Nanobody against ribosomal protein bS6: working through the interface one mutant at a time

The chemical problem here is a mixed surface. The target is the small ribosomal subunit protein bS6 from the Terrabacteria group, and the site offers a nonpolar strip of β-strand hemmed in by arginines and lysines, with a helix alongside. A binder has to cover the greasy part, satisfy the exposed polar backbone, and cope with a lot of positive charge without ignoring the occasional acid. Everything below, structures and outcomes alike, comes from computation and is a prediction; nothing has been checked at the bench.

Target sequence: MRQYELMCILNPDLEESRIDEIVNRFQEIVRNNGGEVQGVDKWGKKRLAYPIKRFHDGYYVVMNFTGNNELLKELDRIAKITEENLRHIIVRRD

Starting nanobody (VHH) sequence: QVQLQESGGGLVQAGGSLRLSCVASGRISSANIMVWFRQAPGKERKFVAAIQREQIFYAESVKGRFTISRDNAKNTVHLQMNSLKPEDTAVYYCHSGIIGSDEEYWGKGTQVTVSS

This is the structural model for those sequences.
């Protein structure tokens, strides 16, 4: 198990309840694949340095977690097919 | 196999600029996540910036001051650091990996020291 950080930019026009649903789904993927969620930080709506699709703002969320390669593949897969997720990256922290 | 080598560190006064480079000895595709981390003495290694294809992410503490870029023709990733502050003092490491693979590479780091 290694330490990772998921950083994602969500559709800025989402209601808070939908944001919570998406974030909870990502957390469930971590837990269901043998990982541990170490923290979730909702950075909120921020101006983008450049537009993504038609959005000039994005809702930033950062999740710190532990996992393995199988977990990362599944988290990346789900993030890619989540329509409201505009961009994401998973980086190793340790 | 792939080895990463950072360069461009040094001593600079606050408000100054430095440009770090990370050169890979093997091919690094746009699918690789290229990451800059930094580690201050006695602290945990912390994320600075990442680039994968067209996706770019910055730590909040460096957003607007640092710019990450890559030059695929030269197998190089750059970190342009402007408006440097004493709190930017750290060893800066380059890292390369692919999601879901055991293949990952770390450089040995380059020291950046920002004096006030």
């Amino acid at each position: 198990m290694r330490q990772y950080e998921l950083m994602c930019i969500l559709n800025p026009d989402l209601e808070e309840s939908r944001i919570d649903e998406i974030v909870n789904r990502f957390q469930e993927i971590v837990r269901n694949n043998g990982g541990e969620v170490q923290g979730v930080d909702k950075w909120g709506k921020k101006r983008l340095a450049y537009p993504i699709k038609r959005f000039h703002d994005g809702y930033y969320v950062v999740m710190n977690f532990t996992g393995n390669n199988e977990l990362l593949k599944e988290l990346d897969r789900i993030a890619k097919i989540t329509e409201e997720n505009l961009r994401h990256i998973i980086v190793r922290r340790d | 196999q792939v080895q990463l080598q950072e360069s461009g560190g040094g001593l600079v006064q606050a408000g100054g600029s430095l440009r770090l480079s990370c050169v890979a000895s093997g091919r690094i595709s746009s699918a690789n996540i290229m990451v800059w981390f930094r580690q201050a003495p006695g602290k945990e290694r912390k994320f600075v910036a990442a680039i994968q294809r067209e996706q770019i992410f910055y730590a909040e503490s460096v957003k607007g001051r640092f710019t990450i870029s890559r030059d695929n023709a030269k197998n190089t990733v750059h970190l342009q650091m402007n408006s440097l502050k004493p709190e930017d003092t750290a060893v800066y490491y380059c890292h390369s990996g692919i999601i879901g693979s055991d293949e990952e590479y770390w450089g040995k780091g380059t020291q950046v020291t920002v004096s006030s």

Residues are numbered sequentially along each chain, so the nanobody numbers are not Kabat or IMGT numbers. On the target, the strand from Arg87 to Arg92 runs through the middle of the site, with Met7 on a neighboring strand, Tyr50 in a loop, and Asn69, Leu72 and Lys73 on a helix. In the starting model, the binder's CDR2 residue Phe57 covered Met7, Cys8, Ile9 and the Arg87 to Ile89 stretch. Val35 in CDR1 sat against the target's Val91, and CDR3 reached the helix and the arginines. Each mutant below was built on the working design, meaning the best one so far.

1. The first mutant carried Q55E in CDR2. Gln55 packed against the target's Arg87, and its side chain hydrogen-bonded to the backbone of His88. Binding-wise, the Q55E variant was predicted to be impaired, so the starting design remained the working design. The model did not settle on a reliable placement for this mutant, so there are no new contacts to read. A negative charge beside Arg87 might have looked attractive, and the contacts cannot say why it did not pay off.

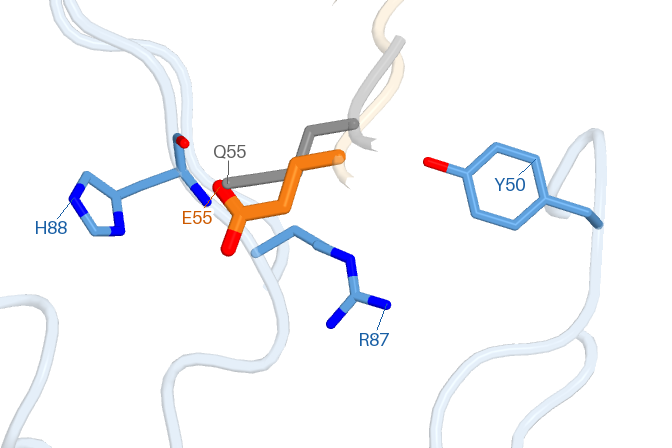
Close-up of Q55E on the binder, with the old side chain in gray, the new one in orange and the target's Tyr50, Arg87 and His88 in blue. In every panel, a dashed line is a polar contact in that particular model; some don't hold up in repeat predictions, and the text doesn't count them.

2. Next came a double mutant, I56L in CDR2 with E104Y in CDR3. Ile56 only grazed the target's Tyr50, while Glu104 made salt bridges to Arg2 and Arg92 and lay against Arg92. Here is the call for I56L plus E104Y: predicted binding was up, and the pair was carried into the working design. Leu56 now packed on Tyr50 and hydrogen-bonded to it through its own backbone, replacing a similar backbone bond from Glu54. Tyr104 kept the packing on Arg92 without the salt bridges, and the binder's Phe37 gained contact with Val91. Added nonpolar and aromatic contact probably made up for the lost charge pairs, but the two mutations were not separated.

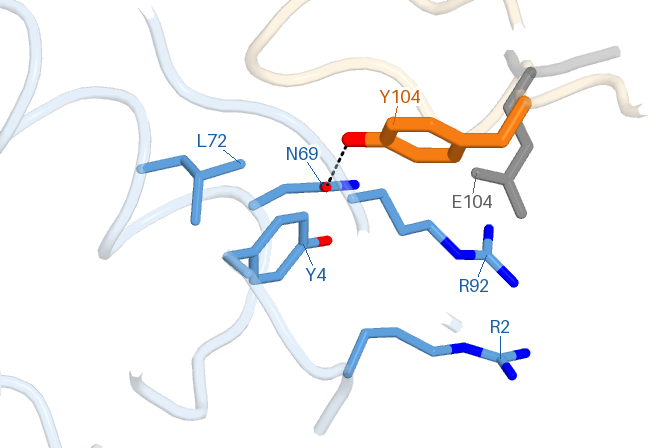
Close-up of E104Y on the binder, with the target's Arg2, Tyr4, Asn69, Leu72 and Arg92.

3. The third mutant was G100E in CDR3. Gly100 has no side chain and made only slight contact with the target's Asn69 and Lys73. If G100E went ahead, the working design was expected to be outperformed as a binder of the target, so the mutation was kept. The new contacts were mixed. Glu100 sat near Asp76, a like charge, yet elsewhere Asp102 formed a salt bridge with Arg2 in place of its hydrogen bond to Asn69. Phe37 picked up Arg93, and Ile99 exchanged Ile90 for Lys73. One plausible reason is that an extra negative charge suits a surface this rich in arginine and lysine, despite the nearby aspartate.

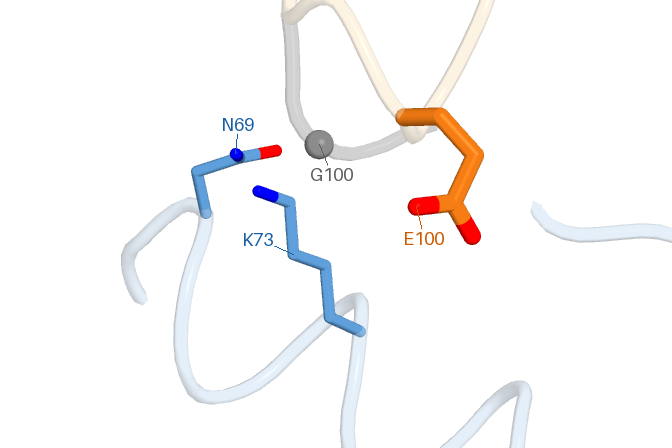
Close-up of G100E on the binder, with the target's Asn69 and Lys73.

4. H95Q, also in CDR3, followed. His95 did little more than brush the target's Arg92. As far as binding the target goes, H95Q was predicted to be beneficial, and it joined the working design. The Gln95 side chain hydrogen-bonded to the backbone of Arg92 and packed on that residue. Around it, Tyr104 gained a side-chain hydrogen bond to the backbone of Ile90, Asp102 gained one to Tyr4, and Ile99 regained Ile90, while Phe37 lost Arg93 and Ile99 lost Lys73. The likely gain is a polar side chain meeting the exposed polar backbone of the strand.

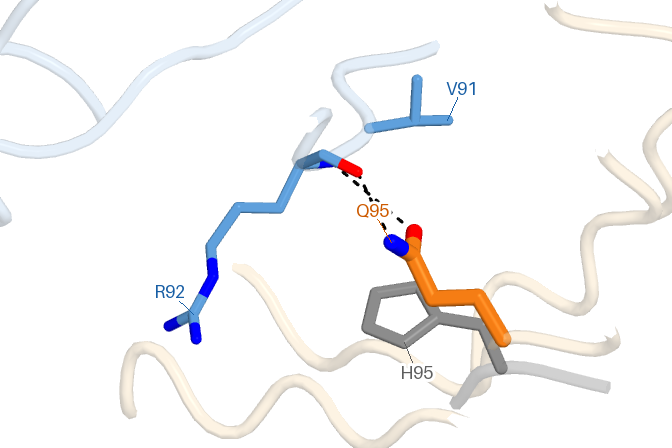
Close-up of H95Q on the binder, with the target's Val91 and Arg92.

5. This mutant put an acid at the center of CDR2 with F57D. Phe57 packed against the target's Met7, Ile9, Arg87, His88 and Ile89, a broad, largely nonpolar contact. Once F57D was adopted, the binder was expected to bind the target much more loosely, so the working design kept its phenylalanine. The model gave no dependable pose, so no replacement contacts can be listed. The simplest inference is that a small charged side chain cannot stand in for a large aromatic one against Met7 and Ile89.

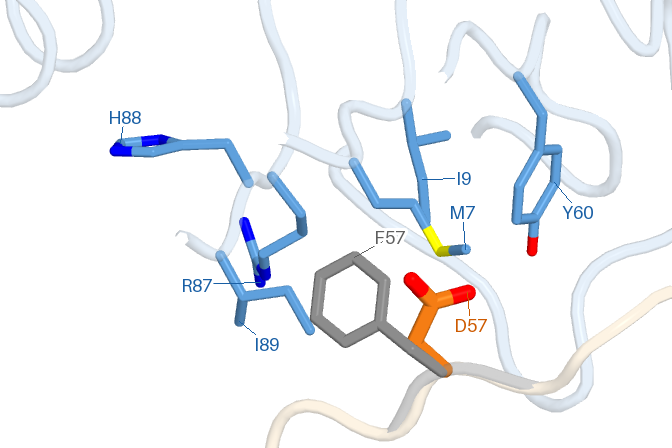
Close-up of F57D, with the variant laid onto the earlier design's pose and the target's Met7, Ile9, Tyr60, Arg87, His88 and Ile89 shown.

6. L56D tested the neighboring position. Leu56 packed on the target's Tyr50 and hydrogen-bonded to it through its backbone. Binding-wise, the L56D variant was predicted to be impaired, and the leucine stayed. Asp56 lost both interactions and made only a glancing contact with Arg87. There were gains elsewhere, including a salt bridge from Glu60 to Lys46 and packing of Ile33 on Ile89, but Asp102 lost Tyr4, and Tyr104 lost its bond to the Ile90 backbone and its packing on Val91. Losing nonpolar contact with Tyr50 is a reasonable explanation.

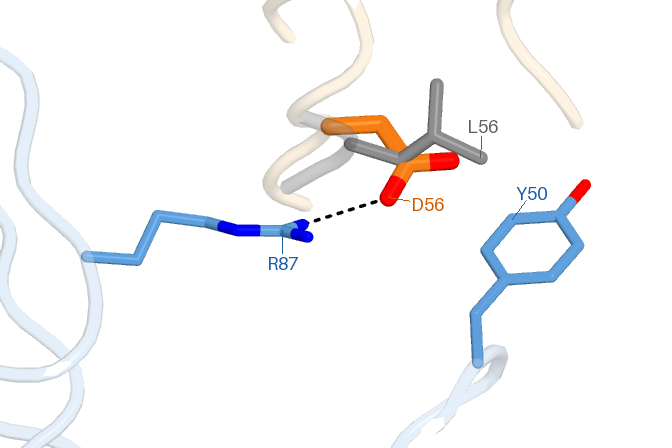
Close-up of L56D on the binder, with the target's Tyr50 and Arg87.

7. V35I in CDR1 was a much gentler change, adding a single carbon. Val35 packed on the target's Val91. Here is the call for V35I: predicted binding was down, and the working design was left as it was. Ile35 still packed on Val91 and no other contact changed, so the contact list does not explain the drop. Slight crowding from the larger side chain is possible, but that is only a guess.

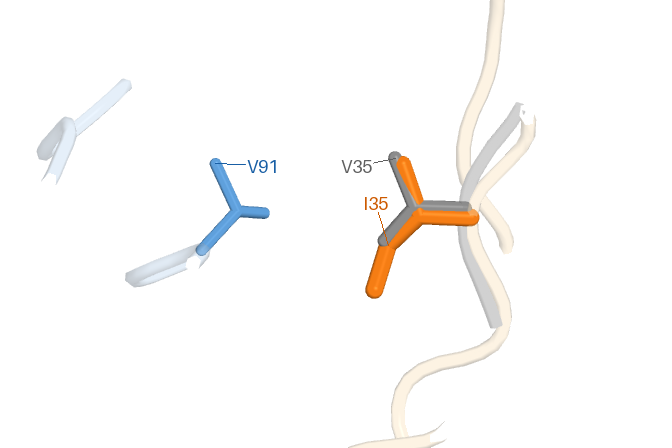
Close-up of V35I on the binder, with the target's Val91.

8. I99H changed a CDR3 residue facing the helix. Ile99 hydrogen-bonded to the target's Asn69 through its backbone and packed on Leu72, Asp76 and Ile90. If I99H went ahead, the working design was expected to be outperformed as a binder of the target, and His99 was therefore kept. It retained the backbone bond to Asn69 and the packing on Leu72, and its side chain added a hydrogen bond to the backbone of Ile90. Ile33 now packed on Ile89, Phe37 on Arg93 and Phe47 on Val91 rather than Ile89; Phe57 lost Ile9, and Glu100 was no longer close to Asp76. Histidine's ability to pack and hydrogen-bond at once probably suits this spot.

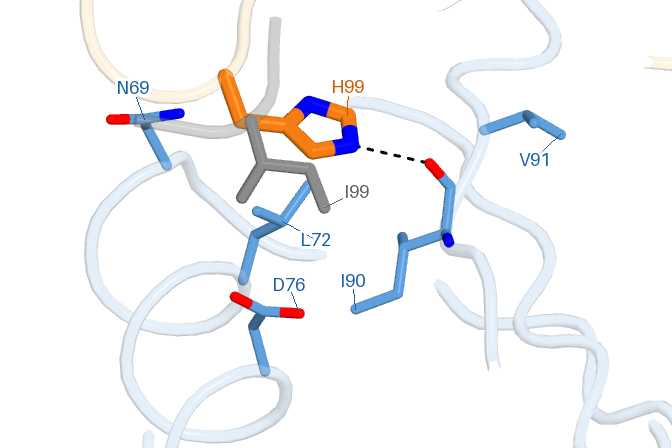
Close-up of I99H on the binder, with the target's Asn69, Leu72, Asp76, Ile90 and Val91.

9. L56D came around again, now on the updated working design. Here Leu56 held the target's Tyr50 by its backbone hydrogen bond. As far as binding the target goes, L56D was predicted to be detrimental, and Leu56 was retained. Asp56 again lost the bond to Tyr50 and merely skimmed Arg87, while Phe37 lost Val91. The lost hold on Tyr50, seen in both backgrounds, is the likeliest cause.

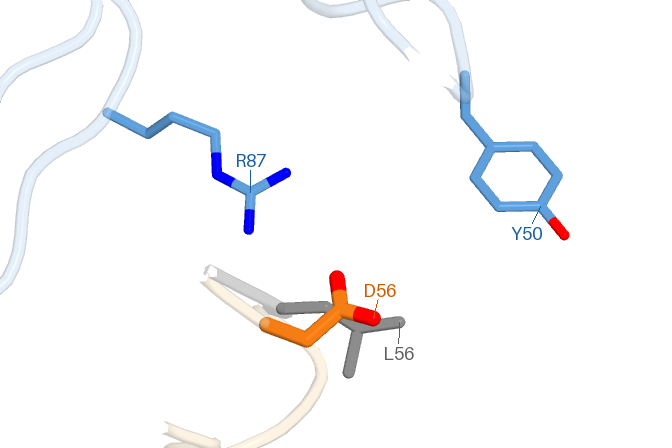
Close-up of L56D on the updated binder, with the target's Tyr50 and Arg87.

10. This double mutant joined F57I to H99N. Phe57 packed on the target's Met7, Arg87, His88 and Ile89; His99 made the contacts described in paragraph 8. Once F57I and H99N were adopted, the binder was expected to bind the target far more loosely, and neither was kept. Ile57 held only Met7 and Ile89. The Asn99 side chain hydrogen-bonded to the backbones of His88 and Ile90 and packed on Asp76 and Ile89, but the bond to Asn69 and the packing on Leu72 were gone. Glu60 also lost Trp43 and Lys46. Reduced coverage by the smaller, non-aromatic Ile57 may be part of it, though the pair cannot be split.

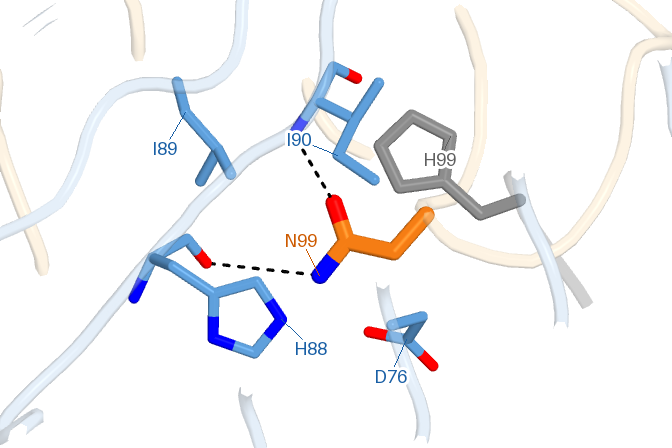
Close-up of H99N, with the old binder laid onto the new pose and the target's Asp76, His88, Ile89 and Ile90 shown.

11. A59I and Y104F were then made together. Ala59 barely reached the target's Trp43, and Tyr104 packed on Arg92. Binding-wise, the A59I plus Y104F variant was predicted to be badly impaired, so the working design did not change. Both new side chains actually touched more: Ile59 packed on Trp43, and Phe104 on Tyr4, Val91 and Arg92. Meanwhile Phe47 lost Val91, Phe57 lost Arg87 and Glu60 lost Trp43. Perhaps the added bulk at position 59 shifted its neighbors, but the contacts do not settle which mutation did the harm.

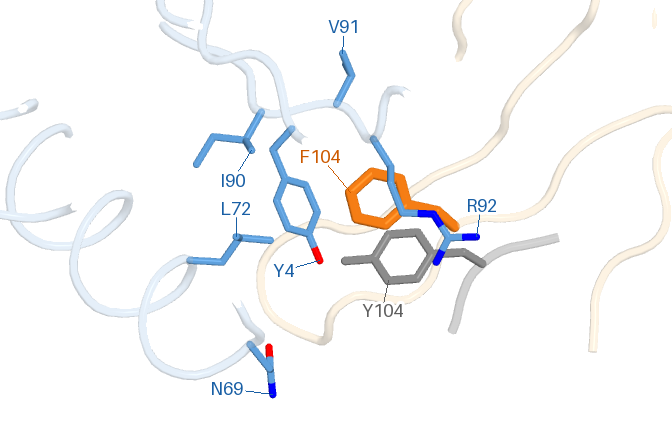
Close-up of Y104F on the binder, with the target's Tyr4, Asn69, Leu72, Ile90, Val91 and Arg92.

12. S101E placed another acid in CDR3. Ser101 had no lasting contact with the target. Here is the call for S101E: predicted binding was flat, and the working design kept its serine. Glu101 found no lasting partner either, and the only change noted was Glu60 losing its packing on Lys46. A side chain that meets nothing would be expected to matter little.

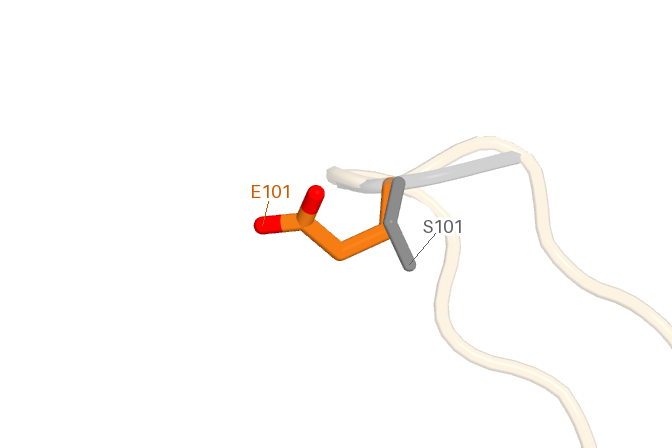
Close-up of S101E on the binder, with no target residue near enough to be drawn.

13. N32Y in CDR1 and R53E in CDR2 were paired next. Neither Asn32 nor Arg53 had a steady contact with the target. If N32Y and R53E went ahead, the working design was expected to be outperformed as a binder of the target, so both were carried forward. Tyr32 and Glu53 made no steady contact themselves, but the Gln52 side chain gained a hydrogen bond to the backbone of His88. Replacing a positive charge with a negative one near such a basic surface may have helped at a distance, though the contribution of each mutation is unknown.

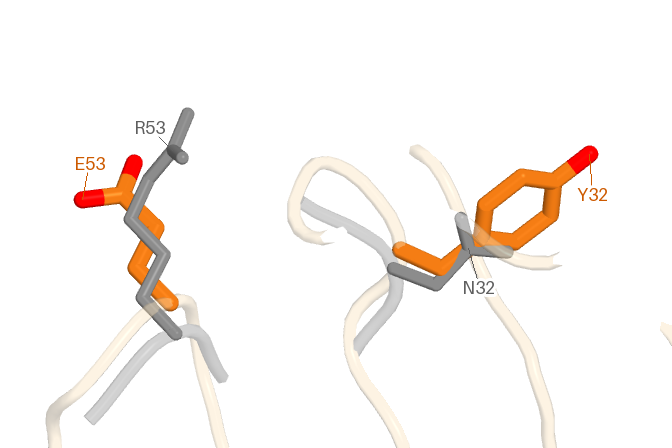
Close-up of N32Y and R53E on the binder, with no target residue near enough to be drawn.

14. I33P altered CDR1. Ile33 packed on the target's Ile89. As far as binding the target goes, I33P was predicted to be strongly detrimental, and the isoleucine stayed. Pro33 hardly met Ile89. Gln52 lost its bond to the His88 backbone, Glu60 lost Trp43, and Glu100 traded a backbone bond to Lys73 for one to Asn69; a new salt bridge from Asp102 to Arg92 did not offset this. Proline's rigid ring probably disturbed the loop as well as giving up the packing.

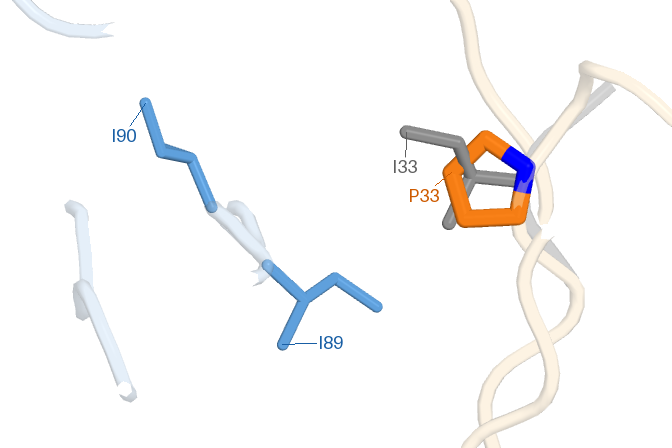
Close-up of I33P on the binder, with the target's Ile89 and Ile90.

15. V35I returned, this time with D102E. Val35 packed on the target's Val91, and Asp102 made a salt bridge to Arg2 and packed on Asn69. Once V35I and D102E were adopted, the binder was expected to bind the target far more loosely, and both were dropped. Ile35 still met Val91. Glu102 still packed on Asn69 but lost the salt bridge, and contacts from Ile33 to Ile89, Gln52 to His88 and Leu56 to Tyr50 vanished too. The longer acid may fit poorly opposite Arg2, but V35I had already looked unfavorable alone, so the blame is shared at best.

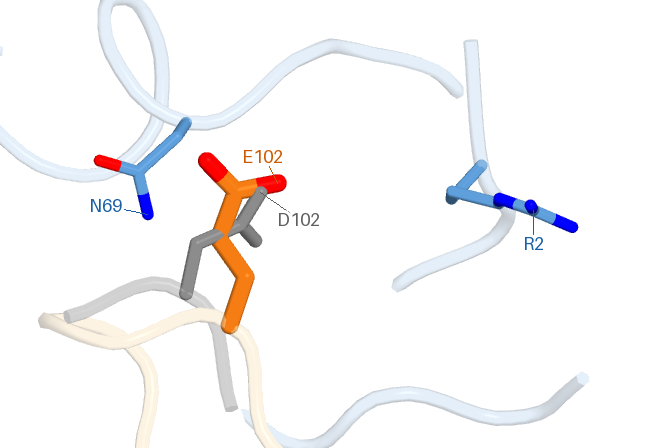
Close-up of D102E on the binder, with the target's Arg2 and Asn69.

16. The last mutant combined Q52E with F57E. The Gln52 side chain hydrogen-bonded to the backbone of His88 and packed on Ile89, and Phe57 covered Met7, Arg87, His88 and Ile89. Binding-wise, the Q52E plus F57E variant was predicted to be severely impaired, leaving the working design in place. Glu52 only grazed its old partners. Glu57 packed on Met7, Tyr60 and Ile89 and hydrogen-bonded to Tyr60, while Phe47 lost Val91 and Leu56 lost its bond to Tyr50. Charge placed against a mostly nonpolar patch is the probable problem, with the two mutations unresolved.

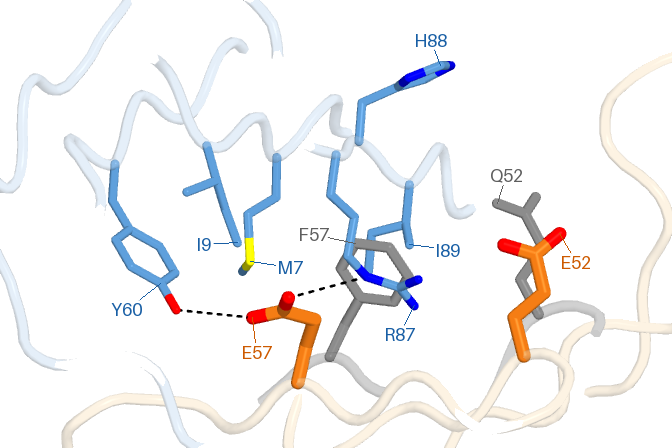
Close-up of F57E and Q52E on the binder, with the target's Met7, Ile9, Tyr60, Arg87, His88 and Ile89.

The best design overall was therefore the one reached with N32Y and R53E, which also carries I56L, E104Y, G100E, H95Q and I99H. It was predicted to bind far better than the starting nanobody, and the model was confident of its interface.

Final sequence: QVQLQESGGGLVQAGGSLRLSCVASGRISSAYIMVWFRQAPGKERKFVAAIQEEQLFYAESVKGRFTISRDNAKNTVHLQMNSLKPEDTAVYYCQSGIHESDEYYWGKGTQVTVSS

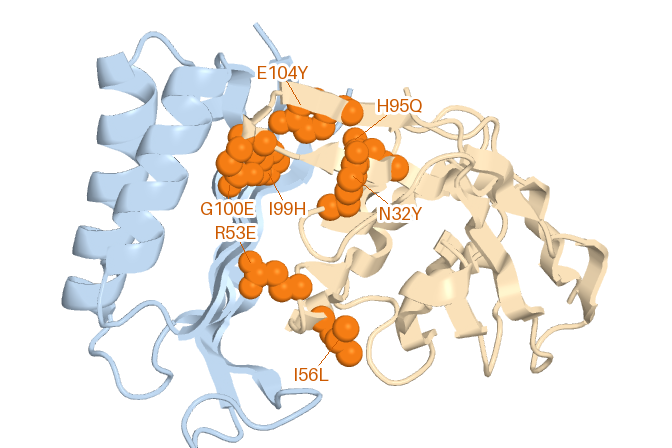
The whole final complex, with the target in pale blue, the binder in pale orange and the side chains that differ from the start as orange spheres.

So what does this target want? The predictions favor a nonpolar core facing the strand. Position 57 needs a large aromatic: Asp alone was far worse, and Ile and Glu also fared badly, though each came with a second mutation. Ile33 should keep its packing on Ile89, and proline is best avoided there. Val35 is preferred to Ile against Val91. At position 56, Leu beat Asp twice, apparently by keeping hold of Tyr50.

Around that core, the predictions favor side chains that can hydrogen-bond to the strand's backbone: Gln95 to Arg92, His99 to Ile90 and Gln52 to His88. Gln55 is also better left alone than turned into Glu. Tyr104 against Arg92 looks like a sound choice, but it was only ever tested alongside other mutations.

Negative charge needs careful placement. Glu100 was predicted to help, and Asp102 pairs with Arg2, while Glu53 came in only with Tyr32. Yet an acid did nothing at position 101 and hurt at 55, 56 and 57. A basic surface, then, is no reason to scatter acids across the binder; the predictions favor them at the rim and disfavor them where the target is greasy or where a neutral side chain already bonds to the backbone.